# Side-chain replacements in a minibinder against LpoB

The target is penicillin-binding protein activator LpoB from a Phycisphaerae bacterium, possibly a single domain of it.

Target sequence: MDRWSLCLVAVALMLQGCEAVNLSTEDQQALKDIEFVVVLPLTDGPEWTAEGSSWVARGAVLQEMYRLGRYKIINIPRKEVEEAAAATGYDVLDCYDPHVAAAIARHLKADAVACGEITQWSTRQETDSSSAPFVTSTKTKTDHYVGLSLRVVAADDAAILYTGAGNGFSNKGYTSAARLAAQQATRELREFWRQMK

Starting binder sequence: SLEELAELEARAAEIFAGLEEDEESDELNEVLDELFGRSEEEDAPPNVFWIDFATGEPPTIVSIPGAPAAEVVEEVRERSR

Predicted structure:
Amino acid sequence: MDRWSLCLVAVALMLQGCEAVNLSTEDQQALKDIEFVVVLPLTDGPEWTAEGSSWVARGAVLQEMYRLGRYKIINIPRKEVEEAAAATGYDVLDCYDPHVAAAIARHLKADAVACGEITQWSTRQETDSSSAPFVTSTKTKTDHYVGLSLRVVAADDAAILYTGAGNGFSNKGYTSAARLAAQQATRELREFWRQMK
Amino acid sequence: SLEELAELEARAAEIFAGLEEDEESDELNEVLDELFGRSEEEDAPPNVFWIDFATGEPPTIVSIPGAPAAEVVEEVRERSR
């Protein structure tokens, strides 16, 4: 057996292991049965927070959940999300706890809630200087990095139906990086629905 | 404002229909950013948004003037029965 054959086998095994459906049959059925979803702000990690990052990340997740084309999205402004949490006796920023998230979802009459955590929120500046004949130029760019984890939690029993994670980077800003992170975090959920046709 | 959200959603759906499954679109990203940015404004009415690829129906937004989000959700459930 040569090195070429071993490499092909390893690649094939890794590709099979990247398939999205590692969910129990019970969780797969629950994902198919939920219809109305609310998206809550993602909880900040202590070292990677910036003002407003929880809500920018929520907006990114909300866009990607809508793009799945399978769920009815409960679309309410920040104030009403905070009011719903308060009506259940919770601070919305505690919503990474699945029981808190589920209580808010039940108050809104949702079937499930998307919530999660910001795992990276940072920038890096790169400066490139180049010279051509008779011209020297300097270009500075700022790369934005967002990492997040995502959960979909059932409103009825706080069961975690789905988890995903993603990282995005962009030189256009945090909103763009967050969207890419959310796109990656929802990839396996999107693949799940693609296979269920 | 609700009319503006519906117009943005219709634009998003048109762009979305023209894309392949994994295709990126700066235009779509800009429309969705505005759609969800406007829905986060304090004066935006609660609403329920969806597009349903399984049914092929046009994208839908439902709101009830002056109603809380839970009431809008229940109205949409009743329509689906």
């Amino acid at each position: 057996m040569d090195r070429w054959s071993l490499c092909l086998v390893a690649v094939a095994l890794m590709l099979q292991g990247c398939e999205a459906v590692n969910l129990s049959t019970e969780d797969q059925q629950a994902l198919k049965d939920i219809e109305f979803v609310v998206v809550l702000p993602l909880t900040d990690g202590p070292e990677w927070t910036a003002e407003g990052s929880s809500w920018v990340a929520r907006g990114a997740v909300l866009q990607e959940m809508y793009r799945l084309g399978r769920y009815k999205i409960i679309n309410i402004p920040r104030k009403e999300v905070e009011e719903a949490a308060a009506a259940t006796g919770y601070d919305v920023l505690d919503c990474y706890d699945p029981h808190v998230a589920a209580a808010i979802a039940r108050h809104l009459k949702a079937d499930a809630v998307a919530c999660g955590e910001i795992t990276q929120w940072s920038t890096r500046q790169e400066t490139d200087s180049s010279s051509a004949p008779f011209v020297t130029s300097t270009k500075t760019k700022t790369d934005h990095y967002v990492g997040l984890s995502l959960r979909v939690v059932a409103a009825d029993d706080a069961a975690i139906l789905y988890t995903g994670a993603g990282n995005g980077f962009s030189n256009k800003g945090y909103t763009s990086a967050a969207r890419l992170a959310a796109q990656q975090a929802t990839r396996e959920l999107r693949e799940f629905w693609r296979q269920m046709k | 404002s609700l009319e503006e959200l519906a117009e943005l959603e219709a634009r998003a759906a048109e762009i979305f229909a023209g894309l392949e499954e994994d295709e990126e679109s700066d235009e779509l990203n800009e429309v969705l950013d505005e759609l969800f940015g406007r829905s986060e404004e304090e004066d935006a009415p609660p609403n329920v948004f969806w597009i349903d690829f399984a049914t092929g129906e046009p994208p839908t937004i439902v709101s009830i003037p002056g109603a809380p989000a839970a009431e809008v959700v229940e109205e949409v459930r009743e329509r689906s029965r």

All structures and changes in binding described here are computed predictions, not measurements.

## P46L

Binder P46, in the loop just before the first strand, rests against target E80. With leucine here, predicted binding is weaker. L46 keeps that contact and also reaches target I76, so the cost may lie in giving up proline's restraint on the backbone.

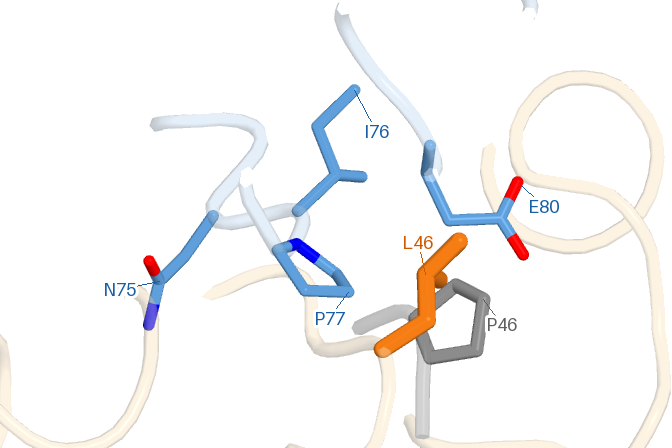
P46L, with the old side chain in gray, the new one in orange, and target N75, I76, P77 and E80 in blue. The close-ups each come from a single predicted structure, whose polar contacts are dashed; the text counts only contacts that most of the models share.

## N47F

On the binder's first strand, N47 lies against target N75, hydrogen bonding through both backbone and side chain. Phenylalanine leaves predicted binding essentially unchanged. The backbone bond and packing survive, and new contacts, binder D22 with target R194 and binder A69 with target I76, may offset the lost side-chain bond. The replacement is not kept.

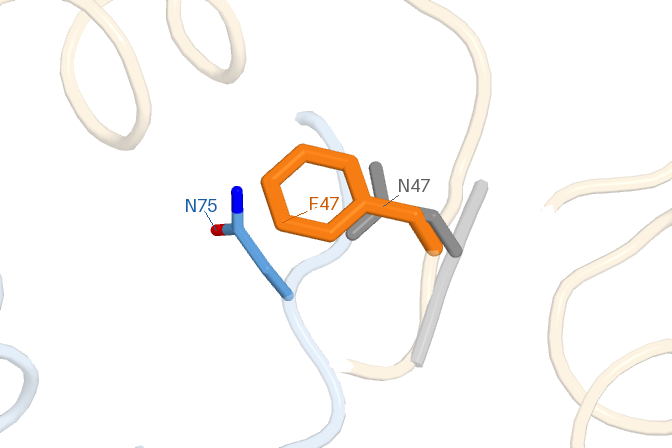
N47F beside target N75.

## A69L

Binder A69, in the third helix, only grazes target I74, I76, E80 and L108. Predicted binding is about the same with leucine, and the parent sequence stays. L69 settles against target I74, I76 and L108, but binder A70 loses target L108 and binder P46 loses target E80, suggesting that packing is merely redistributed.

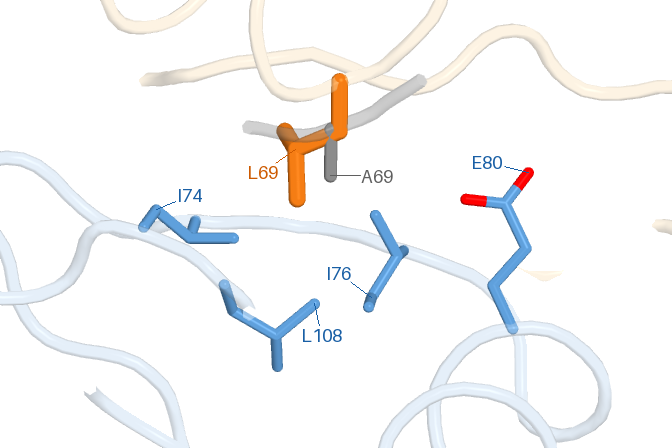
A69L among target I74, I76, E80 and L108.

## P46R

This candidate puts arginine in place of binder P46, next to the acidic target E80. The replacement is computed to be unfavorable. R46 touches E80 without forming a salt bridge. Since two quite different side chains both fall short, proline's rigidity is probably what counts here.

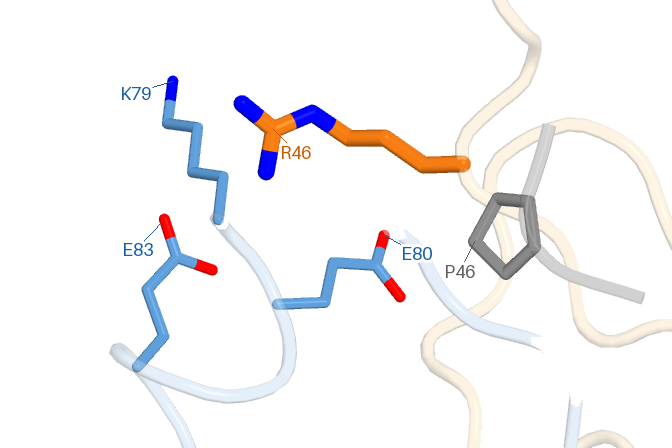
P46R near target K79, E80 and E83, with the old binder laid onto the new pose.

## I51V

Binder I51, in the loop after the first strand, leans on target Y66. Shortening it to valine is predicted to strengthen binding, and V51 enters the parent sequence. It still meets Y66, while binder E40 loses its salt bridge to target R58 and binder F49 leaves target N75. The smaller branched side chain may fit the ring more comfortably, though the contacts alone do not explain the gain.

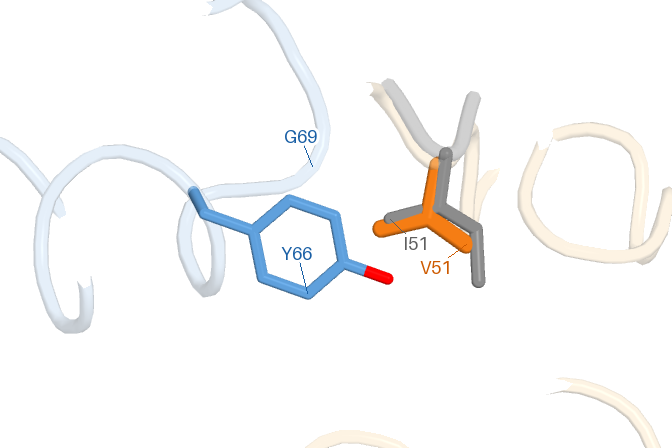
I51V with target Y66 and G69.

## D52L

Leucine replaces binder D52, a loop residue that just brushes target G69. The predicted loss is large. L52 makes only glancing contact with target K72 and I73, the binder shifts, and its N47 loses both packing and backbone pairing with target N75. The aspartate may hold the loop in a shape that positions the strand.

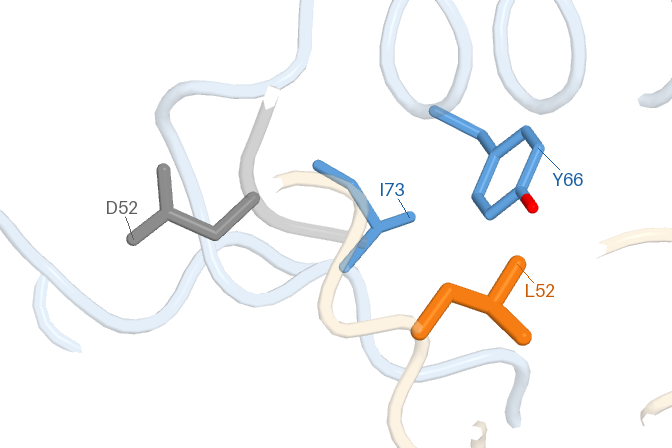
D52L near target Y66 and I73, with the old binder superimposed on the new pose.

## W50V

The indole of binder W50, on the first strand, lies against target K72. Valine reduces predicted binding. V50 still reaches K72 and generally suits a strand, but it probably covers less of the lysine's long aliphatic stem than a flat ring does.

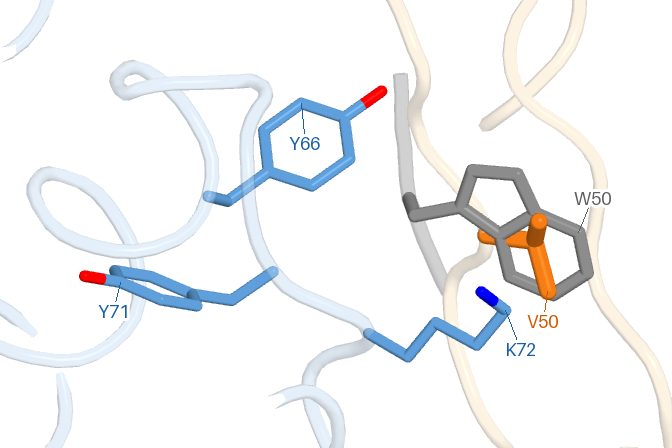
W50V with target Y66, Y71 and K72.

## F53R

Binder loop residue F53 sits over target G69. Changing it to arginine makes no appreciable difference to predicted binding, so phenylalanine stays. R53 preserves the contact and adds a backbone hydrogen bond to G69, which suggests that a long side chain can stand in for the ring.

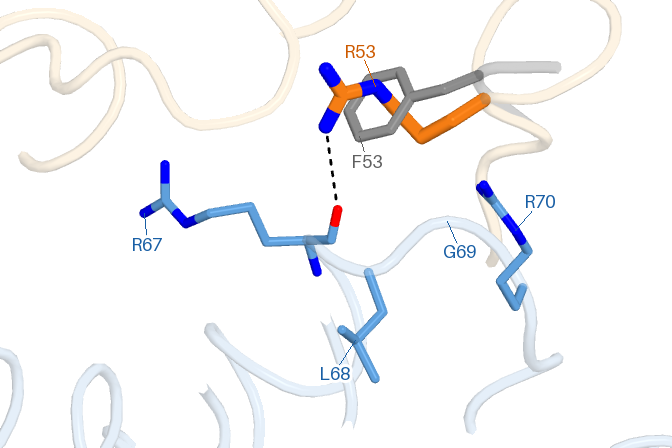
F53R alongside target R67, L68, G69 and R70.

## W50Y

Here tyrosine takes the place of binder W50 against target K72. Predicted binding is improved, and the parent sequence becomes W50Y+I51V. Y50 has the same partner, and no contacts change elsewhere. Taken with the valine result, this suggests that K72 favors an aromatic face, with the smaller ring perhaps fitting better.

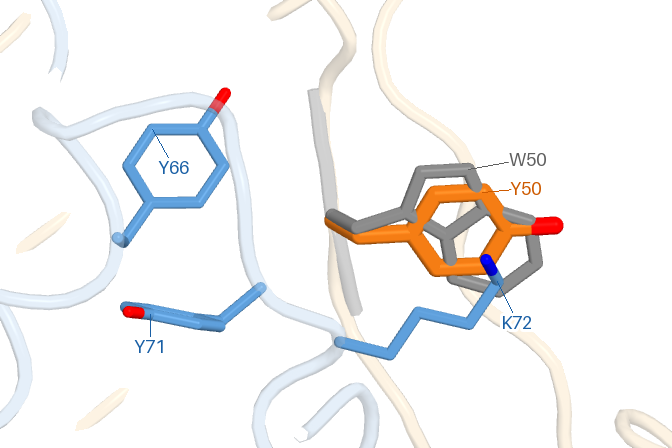
W50Y with target Y66, Y71 and K72.

## N47F on W50Y+I51V

In the current parent sequence, binder N47 contacts target N75 and pairs with its backbone. With phenylalanine, predicted binding is much weaker. F47 retains both interactions; binder P46 and A69 gain target P77 and I76 respectively, while binder F53 loses target R67. These modest changes do not readily explain the drop, but a replacement that is neutral in one background evidently need not be in another.

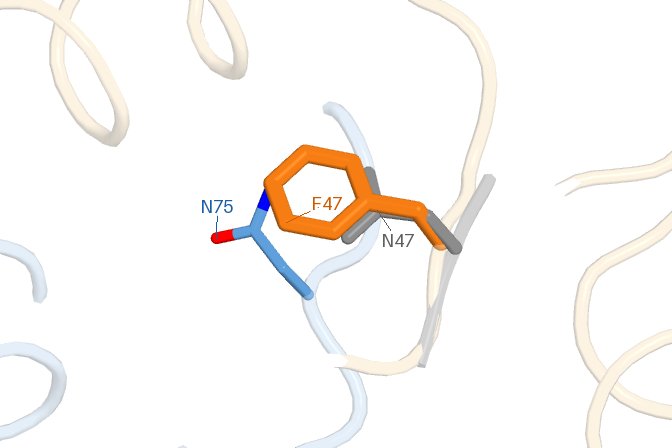
N47F in the W50Y+I51V background, beside target N75.

## D22L

Binder D22, in the loop between the first two helices, forms a salt bridge with target R194. Leucine is predicted to weaken binding. L22 lies against target R67 and R190, but in this arginine-rich patch nonpolar contact apparently does not repay the lost charge pair.

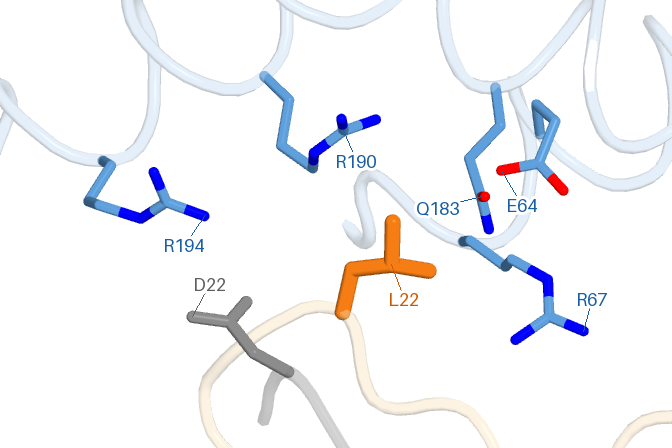
D22L among target E64, R67, Q183, R190 and R194.

## D52T

This candidate places threonine at binder D52, which has only a light contact with target G69. It is computed to be strongly unfavorable. Like leucine, T52 skims target K72 and I73, the binder moves, and its N47 comes away from target N75. Binder V48 also loses target F36. A small polar residue is thus not enough, pointing to a structural role for aspartate itself.

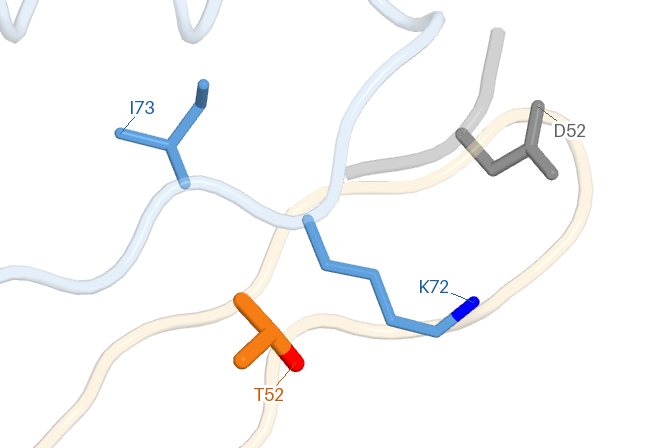
D52T near target K72 and I73, with the old binder overlaid on the new pose.

## F49A

Binder F49, on the first strand, touches target Y66 and pairs with the backbone of target I73. Cutting it back to alanine gives a predicted gain, and A49 is carried forward. Both interactions persist, and F36 of the binder's second helix now reaches target I73. Binder F53 also gains a backbone bond to target G69, although binder S39 loses its hydrogen bond to target N75. The ring at position 49 may have been crowding its neighbors.

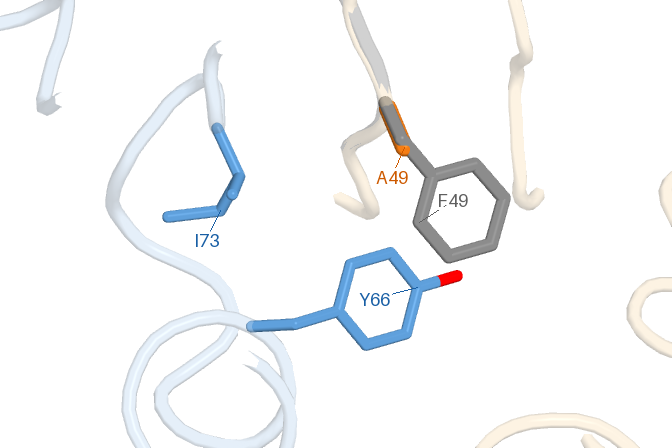
F49A with target Y66 and I73.

## A44E

Glutamate replaces binder A44, a loop residue in marginal contact with target P77. Predicted binding is sharply reduced. E44 finds no stable partner on the target, and two backbone bonds disappear: binder S39 to target R78, and binder F53 to target G69. The larger, charged side chain may disturb the loop and, through it, the seating of the strand.

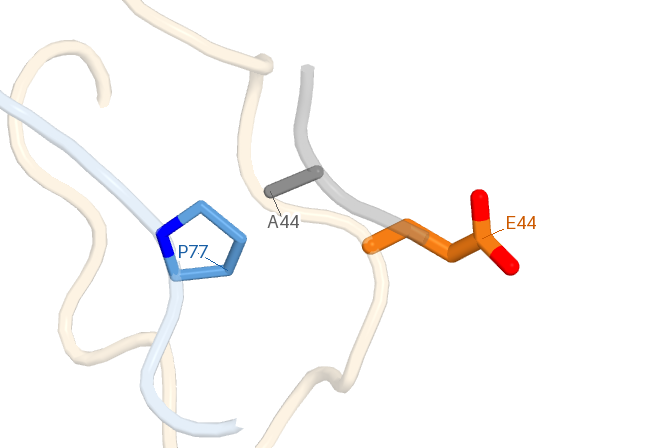
A44E near target P77.

## F16L

In the binder's first helix, F16 now contacts target Y66. Leucine here brings a large predicted loss. L16 meets target R67 instead, binder F36 loses target I73, and hydrogen bonds from binder E24 and L35 to target Q183 and N75 are gone. The aromatic ring plausibly helps seat both the first and second helices around target Y66.

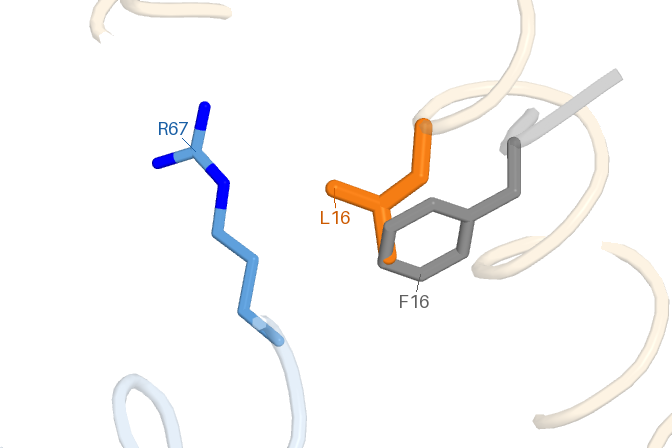
F16L beside target R67, with the old binder laid onto the new pose.

## Y50Q

Binder Y50, lying along target K72, becomes glutamine. Predicted binding is far weaker. This candidate cannot be placed reliably on the target, so its contacts are unknown. The outcome is consistent with a need for an aromatic ring here, though that reading is tentative.

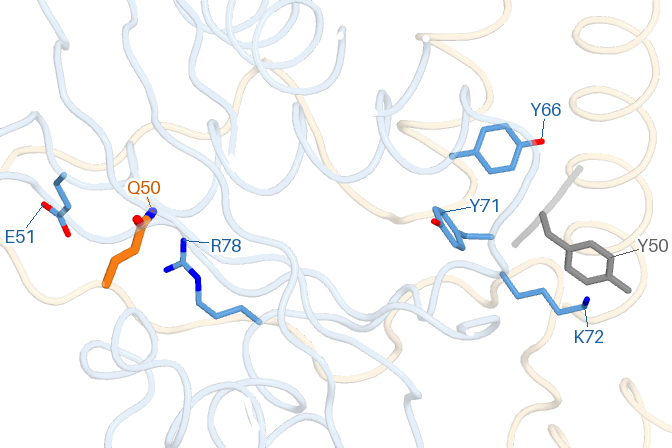
Y50Q laid onto the earlier design's pose, with target E51, Y66, Y71, K72 and R78.

## F53D

Binder F53 now covers target L68 and G69 and makes a backbone hydrogen bond to G69. Aspartate is predicted to weaken binding greatly. D53 holds no persistent contact with the target. Since arginine is tolerated in an earlier parent sequence, the likely problem is a short, negatively charged side chain with little nonpolar surface.

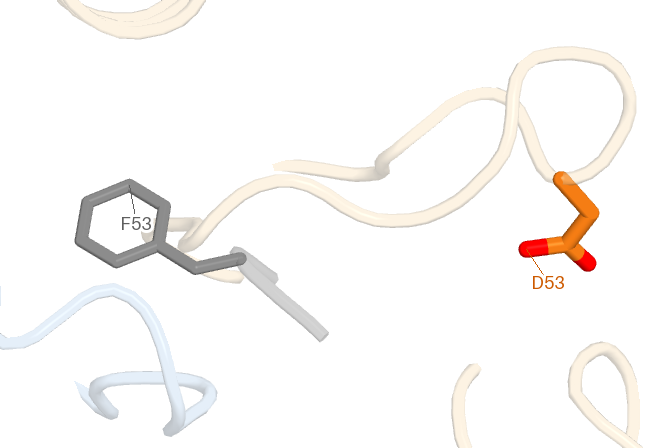
F53D, with the old binder laid onto the new pose and no target residue near enough to draw.

## F49A+W50Y+I51V

The best design overall carries F49A+W50Y+I51V, and its predicted binding is much stronger than that of the starting binder, with a confidently modelled interface.

Final binder sequence: SLEELAELEARAAEIFAGLEEDEESDELNEVLDELFGRSEEEDAPPNVAYVDFATGEPPTIVSIPGAPAAEVVEEVRERSR

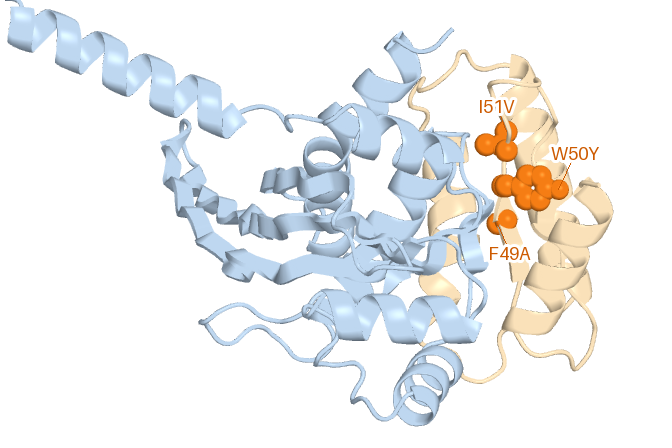
The final complex, with the target in pale blue, the binder in pale orange and the side chains of F49A+W50Y+I51V as orange spheres.

## What the predictions favor

The predictions favor a binder strand that pairs with the target's strand, through backbone bonds from binder N47 and A49 to target N75 and I73. Beside it, binder F16, L32, F36, A49 and V51 gather around target Y66. Fit seems to matter more than bulk: the binder does better with alanine at 49 and valine at 51, but with phenylalanine rather than leucine at 16. Binder position 50 prefers an aromatic ring against target K72, tyrosine being the best tried, and position 53 a side chain large enough to cover target G69.

On one flank, acidic binder residues E21, D22 and E24 pair with target arginines, though only D22 is varied here. On the other, binder V48, V73, V76 and R77 surround target F36, with R77 also bridging to target D111; these positions are untested.

The predictions argue for keeping binder A44, P46, N47 and D52, even where their side chains contribute little direct contact. They disfavor adding charge at 44, removing it at 22, placing aspartate at 53, and any replacement that pulls the binder strand away from target N75.